Editing a minibinder against a bacterial HNH nuclease domain protein

The target, an HNH nuclease domain-containing protein: MARYQSTKRDGTAFDAATIEAVWQKGTPEPGYSSFRKDVCGASMSRDKYGKPEKWGWEVDHTKPVTQGGTDDLSNLRPLHWENNRAKGDSYPDSAWTCKVRS

The starting binder, a design of 92 residues: MISLTLAVAREAVKVVKRYDEGLSPEDLEDYGFALDEELRRQNINEDVEEVVDIIADFLRNVEDVDPQVRRVLRRIPRREFVEVVRRALREA

Co-folded model of the target and the binder:
């Protein structure tokens, strides 16, 4: 059974400080301070965390929890919510294909 | 120098803000980004005079904006958006 997306290993929500630190890892959009791009080049809006909307995004475990990935910031990144669904628990990144790009 | 689509988005945001100075900065930036993203998709070029009305209509009707912004867009005369496009062309 798949675990809930965008939660810590124990199933609880990430705290705001972690969410902000993860947001900062996105690639900035020139001219739009509240927008960044995920690893696929998909646009995300800072205020759309956890929302299944056009620019919605989630915290992604690069190495999935189901494969032993940790909650360390080094294993976390921002991902457009549709790309996160496409990824599921796939690892490494060559095992899945981006759904949304720039 | 900035891209034409960014120039259009910035000028459009200024007009919208003038009509309701209480709009949140976040909603205004979302509007600007939605415009820029779609204008890039449409591959707008420097022959904007031939498509000014099409772009102006689009600036008024862009999808995925906060309802407060959409309400303001409905109050803005179409000619304001025509001038947005022309100002952006002069600045790009």
């Amino acid at each position: 059974m798949a675990r809930y997306q965008s939660t810590k290993r124990d199933g609880t929500a990430f705290d705001a400080a972690t969410i902000e630190a993860v947001w900062q890892k996105g690639t900035p959009e020139p001219g739009y301070s509240s927008f960044r791009k995920d690893v696929c080049g998909a646009s995300m809006s800072r205020d759309k965390y956890g929302k299944p909307e056009k620019w919605g995004w989630e915290v992604d475990h690069t190495k999935p929890v189901t494969q032993g990935g940790t909650d360390d910031l080094s294993n976390l990144r921002p991902l457009h919510w549709e790309n996160n669904r496409a990824k599921g628990d796939s690892y490494p990144d060559s095992a899945w294909t981006c759904k949304v790009r720039s | 120098m900035i891209s034409l689509t960014l120039a259009v988005a910035r000028e459009a945001v200024k007009v919208v803000k003038r009509y309701d100075e209480g709009l949140s900065p976040e909603d205004l930036e979302d509007y600007g980004f939605a415009l820029d993203e779609e204008l890039r998709r449409q591959n707008i070029n420097e022959d904007v005079e031939e498509v000014v009305d099409i772009i102006a209509d689009f600036l008024r009707n862009v999808e995925d904006v906060d309802p407060q912004v959409r309400r303001v867009l409905r109050r803005i005369p179409r000619r304001e958006f025509v001038e947005v496009v022309r100002r952006a062309l002069r600045e790009a």

The site comprised target strand residues F35, S43 and S45, with loop residues E29 through S34, D47, K48, K54 and W55. All structures and binding outcomes here were computed, and none was measured.

The binder met this surface mainly through helix 2. There, binder E29 hydrogen-bonded to target S33 and S34, and binder F33 lay among the target's aromatic Y32, F35 and W55. Binder D30 and A34 also rested on W55, and binder D36 hydrogen-bonded to Y32, which L6 touched from helix 1. Binder E37 and loop residue D64 formed salt bridges with target K54, while binder E26 sat near target D47.

Each trial edited the best design so far, called the parent sequence, and was compared with it.

Trial 1 put E29V on the binder, and predicted binding fell sharply. The glutamate had packed against target Y32, S34 and F35, hydrogen-bonding to the backbone of S33 and S34 and to the S34 side chain. Valine is short, branched and nonpolar. The variant had no reliable placement on the target, plausibly because those bonds had helped anchor it.

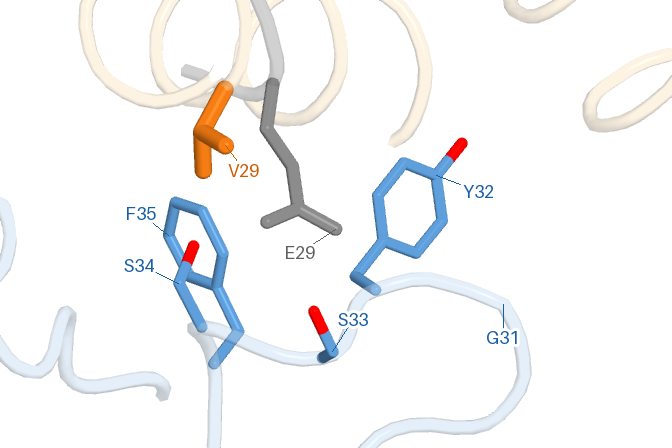
E29V overlaid on the parent's pose, with the old side chain in gray, the new one in orange and target G31, Y32, S33, S34 and F35 in blue. Throughout, dashed lines are the polar contacts of just the one model drawn; a bond that most other predictions lack is treated as absent in the text.

In trial 2, the A9D+E26D mutant was expected to bind far less avidly than the parent sequence. Binder A9, in helix 1, had only grazed target Y32, and aspartate introduced a charge there. E26D shortened a side chain but kept its negative charge near target D47. No dependable complex emerged, and the two effects could not be separated.

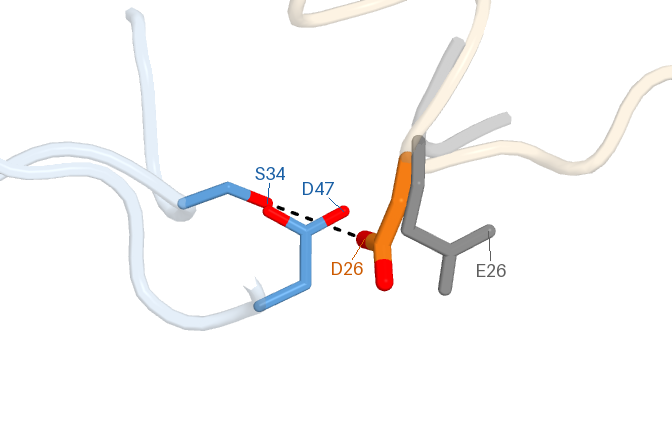
E26D near target S34 and D47.

Trial 3 tested E29K+A34I, a probable severe impairment of binding. Lysine cannot accept the hydrogen bonds that a glutamate takes from backbone amides, and isoleucine added bulk where alanine had fitted against target W55. Either could explain why the binder's position became uncertain.

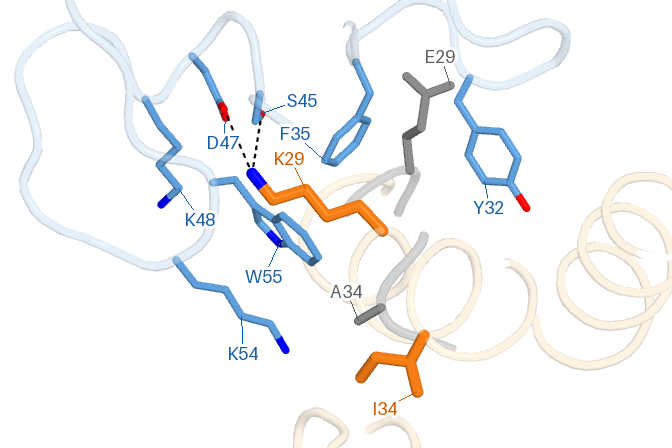
E29K+A34I with target Y32, F35, S45, D47, K48, K54 and W55.

In trial 4, the modelled interaction of the E26R+F33N variant lost much of the parent's strength, and no trustworthy pose remained. Arginine offered an opposite charge to target D47, which looked favorable in principle. Asparagine, however, removed the ring that had packed against target E29, Y32, F35, S43 and W55, and this may have outweighed any benefit.

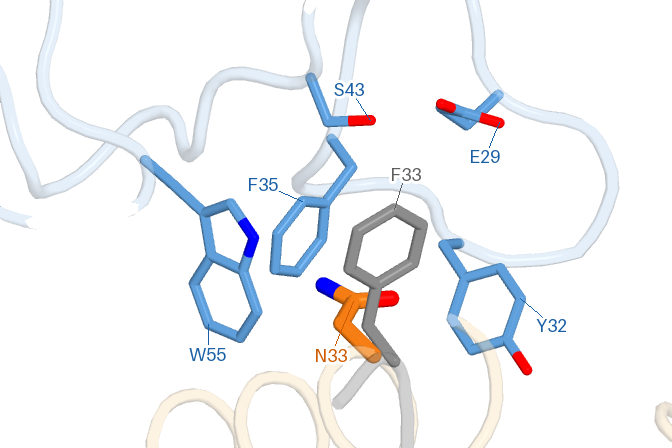
F33N overlaid on the parent's pose, among target E29, Y32, F35, S43 and W55.

The A9Y+A34W variant of trial 5 was predicted to bind much worse. Both edits put large rings in place of alanines, one near target Y32 and the other against target W55. Rings can pack well together, but only if there is room. Crowding at either spot may be why the variant found no convincing fit.

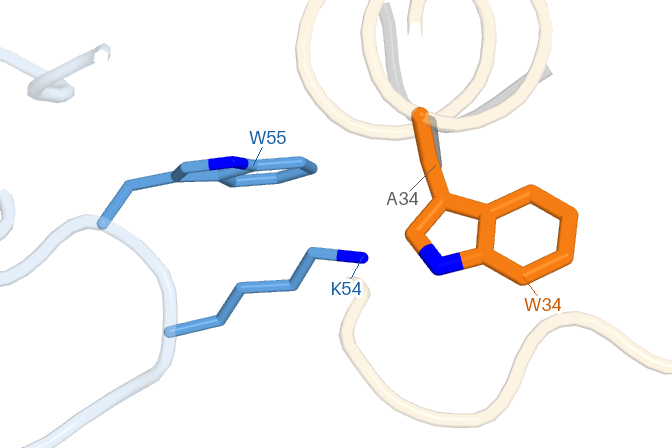
A34W beside target K54 and W55.

Trial 6 made F33D, and in the model this variant appeared a far weaker binder, with no settled pose. This time position 33 changed alone. Aspartate gave up the ring's broad packing and brought a negative charge close to target E29, a combination that probably suited this largely aromatic patch poorly.

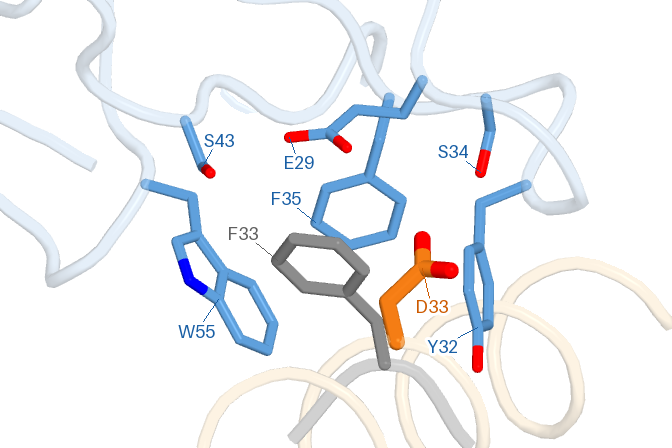
F33D overlaid on the parent's pose, among target E29, Y32, S34, F35, S43 and W55.

Trial 7 put E26N+N43G on the binder, and predicted binding rose sharply. Neutral N26 lightly brushed target S34 and D47, without the like-charge pairing of the old glutamate. Binder position 43, in a loop, made no lasting contact before or after. Elsewhere, binder L6 gained packing on target G31, and binder D64 lost its salt bridge to K54. Relief of repulsion was a reasonable explanation, although glycine's added flexibility could have contributed. Both edits entered the parent sequence.

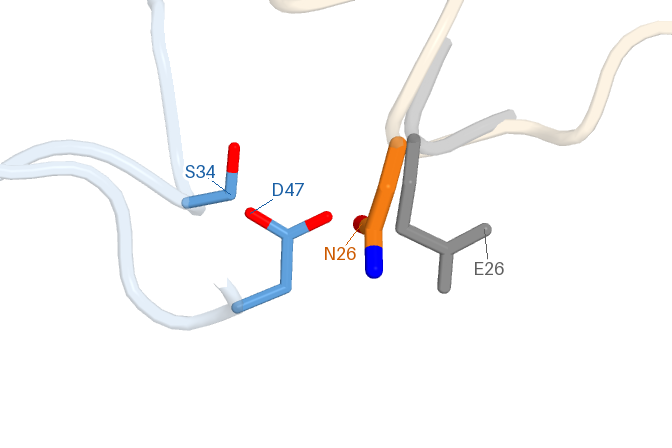
E26N near target S34 and D47.

In trial 8, the R70I mutant was expected to bind more avidly than its parent. Position 70, in helix 4, stayed clear of the target with either side chain. Binder D64 gained packing against target K54, so the effect may have been indirect, but the contacts did not establish a cause. R70I was carried forward.

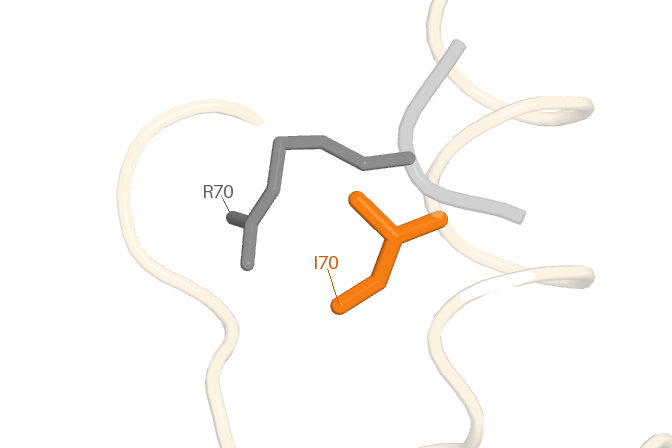
R70I, with no target residue close enough to show.

Trial 9 tested D30N+D36Y, a probable impairment. Binder N30 rested on target W55 as the aspartate had. Binder Y36 still packed against target Y32 but lost the hydrogen bond to it. Binder E37 picked up hydrogen bonds to target S43 and W55, evidently without compensating. The lost bond was a possible cause, as was the removal of negative charge near a site bearing lysines.

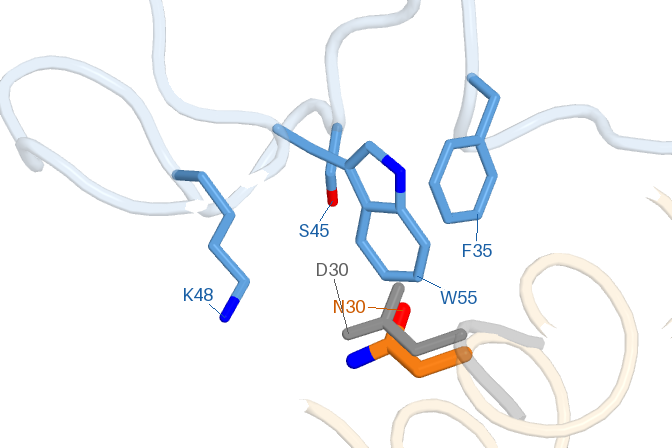
D30N with target F35, S45, K48 and W55.

In trial 10, the computed interaction of the N26L+F33N variant weakened greatly, leaving no reliable pose. In the current parent, binder N26 hydrogen-bonded to target D47, which leucine's side chain cannot do. F33N again removed the central ring. Neither edit was isolated, but the result echoed the earlier trials with small polar residues at position 33.

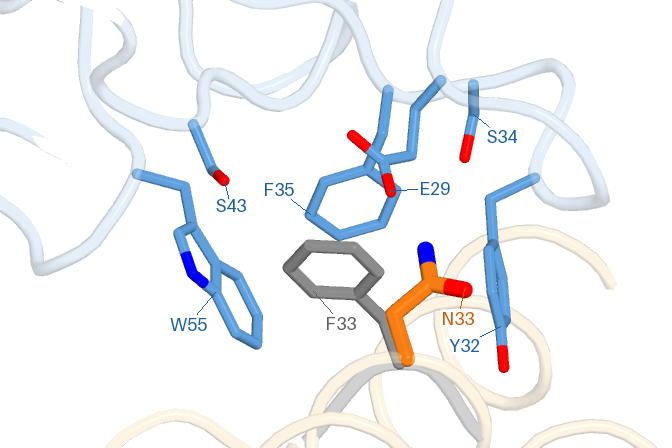
F33N overlaid on the parent's pose, among target E29, Y32, S34, F35, S43 and W55.

The L6E variant of trial 11 was predicted to bind worse. Leucine had packed against target G31 and Y32, whereas glutamate only skimmed P30, G31 and Y32. A charged group generally prefers water to such a surface, so this edge of the site seemed to want a hydrophobic partner.

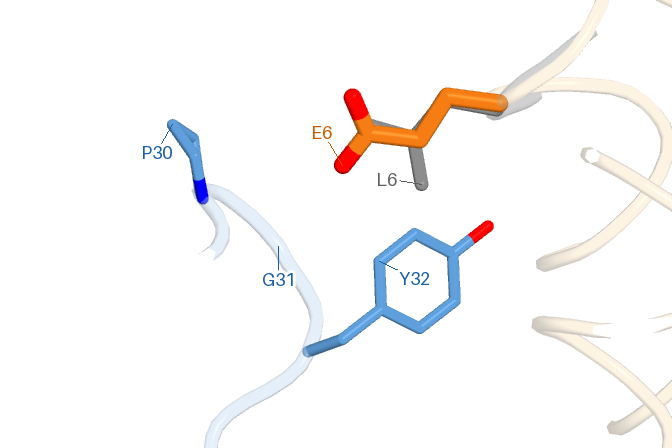
L6E beside target P30, G31 and Y32.

Trial 12 made F33Y+E37L, and the modelled variant seemed no different in binding strength. Tyrosine kept the phenylalanine's packing and added a hydrogen bond to target S43. Leucine gave up the salt bridge to target K54 and made only glancing contact with S43 and W55. Binder R40 formed a salt bridge with target E29 but also approached the positive target K37. Binder N26 lost its bond to D47, and binder E29 lost its hold on Y32 and the S33 backbone. Gains and losses may have cancelled, and the parent sequence stood.

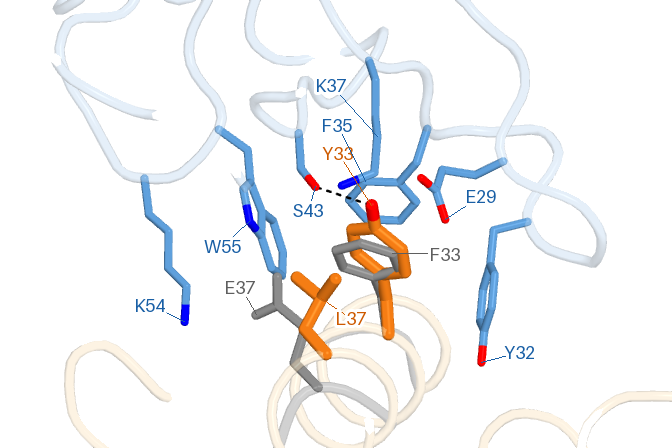
F33Y+E37L with target E29, Y32, F35, K37, S43, K54 and W55.

Trial 13 put Y31F+F33H on the binder, and predicted binding went up. Histidine kept a flat ring against target E29, Y32 and F35, and its nitrogens allowed hydrogen bonds to target E29 and S43. It no longer packed on W55, but binder E37 gained a hydrogen bond there. Binder position 31, also in helix 2, had no steady contact in either form. The polar ring was the more visible explanation, though Y31F could not be excluded. Both edits joined the parent sequence.

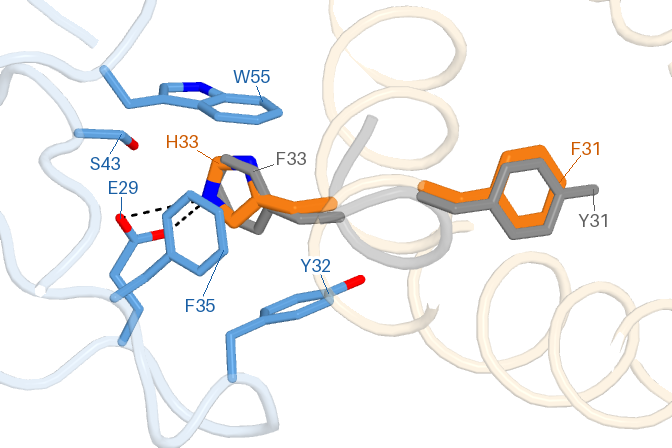
Y31F+F33H with target E29, Y32, F35, S43 and W55.

In trial 14, the E29A mutant was expected to bind less avidly. Alanine lost the hydrogen bonds to target S33 and S34 and scarcely reached Y32, S34 and F35, supporting an anchoring role for the glutamate. The complex survived, unlike with valine, perhaps because alanine suits a helix better or because the parent had changed.

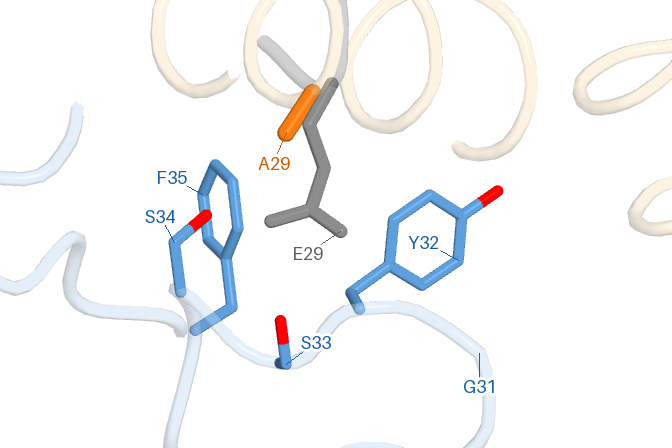
E29A beside target G31, Y32, S33, S34 and F35.

Trial 15 tested E29P+D64S, a probable severe impairment that left the binder without a dependable placement. Proline removed the same hydrogen bonds and can also distort a helix. Serine removed the charge with which binder D64 had again been pairing with target K54. The share of each edit was unknown.

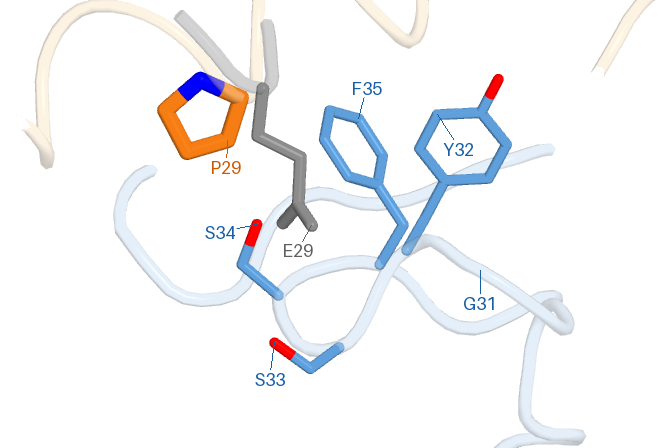
E29P beside target G31, Y32, S33, S34 and F35.

In trial 16, the predicted interaction of the Y19I variant kept about the strength of the parent's. Neither residue at this helix 1 position engaged the target steadily. The salt bridge from binder D64 to target K54 disappeared without evident cost, and the edit was not retained.

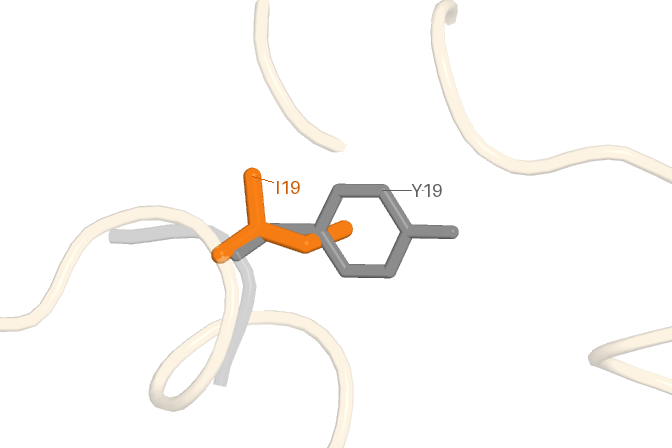
Y19I, with no target residue close enough to show.

The Q42A+R87E variant of trial 17 was predicted to bind about as well as the parent sequence. Both positions, in helices 2 and 5, lay outside the interface, which may explain why even a charge reversal mattered little. The D64 salt bridge again lapsed, and neither edit was kept.

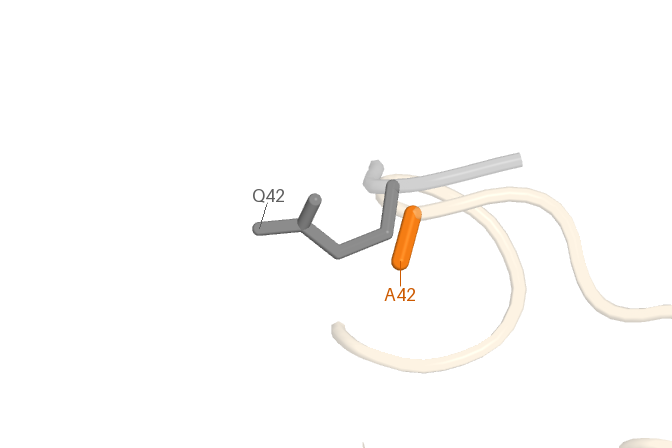
Q42A, with no target residue near enough to draw.

Trial 18 made E21P, and the modelled variant appeared to bind much as before. Binder position 21 lay in a loop and had no sustained target contact with either residue. Loops often accommodate proline more easily than helices do. The parent sequence was unchanged.

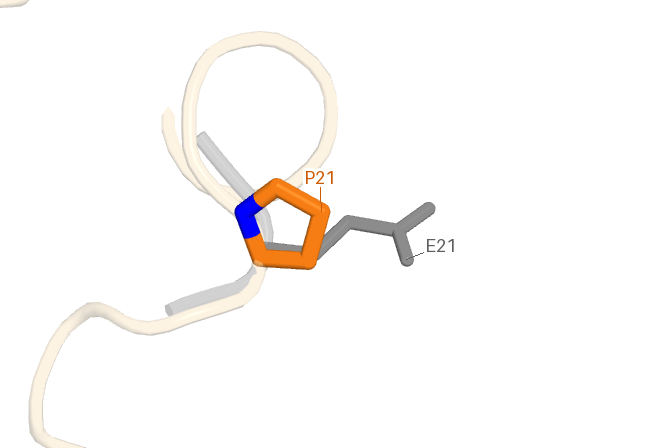
E21P, with no target residue close enough to show.

Trial 19 put Q42A alone on the binder, and predicted binding stayed level. Neither glutamine nor alanine held contact with the target, and the edit was not kept. The bridge from binder D64 to target K54 vanished once more, suggesting that it contributed little.

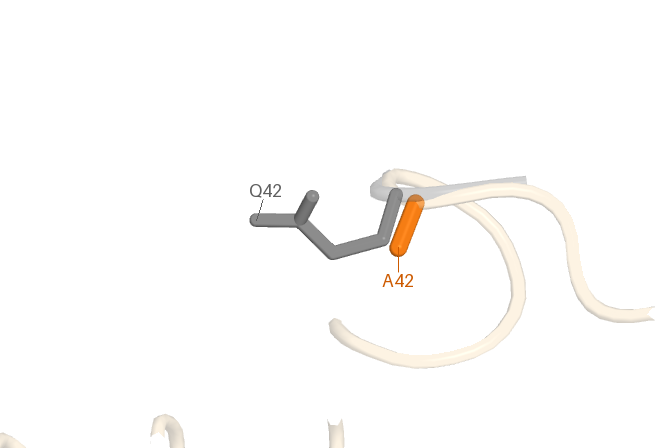
Q42A, with no target residue within drawing range.

The best design overall came from trial 13 and carried E26N+Y31F+F33H+N43G+R70I. It had a confidently modelled interface and was predicted to bind far better than the starting binder.

Its sequence: MISLTLAVAREAVKVVKRYDEGLSPNDLEDFGHALDEELRRQGINEDVEEVVDIIADFLRNVEDVDPQVIRVLRRIPRREFVEVVRRALREA

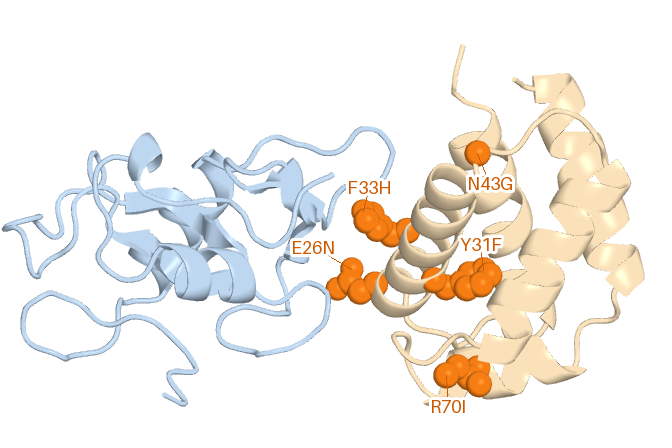
The whole final complex, with the target in pale blue, the binder in pale orange and side chains that differ from the start as orange spheres.

For this target, the predictions favored an interface carried by helix 2, especially binder positions 29 and 33. Position 29 did best as glutamate, hydrogen-bonding to the target's S33 and S34 loop, and every variant that replaced it fared worse. Position 33 favored an aromatic ring against target Y32 and F35. The best design used histidine, which also bonded to target E29 and S43, whereas variants with asparagine or aspartate there lost their pose.

Around that core, the predictions favored hydrophobic leucine at binder position 6 and, on evidence from paired edits, neutral asparagine at 26 beside target D47. They also supported keeping A34 small against target W55 and retaining D30 and D36 against W55 and Y32. Binder E37 and D64 complemented target K54, though the D64 bridge seemed dispensable. The changes to avoid were stripping the hydrogen bonds at 29, removing the ring at 33, placing an acid at 6 and, more tentatively, having an acid at 26 or adding bulk at 9 and 34.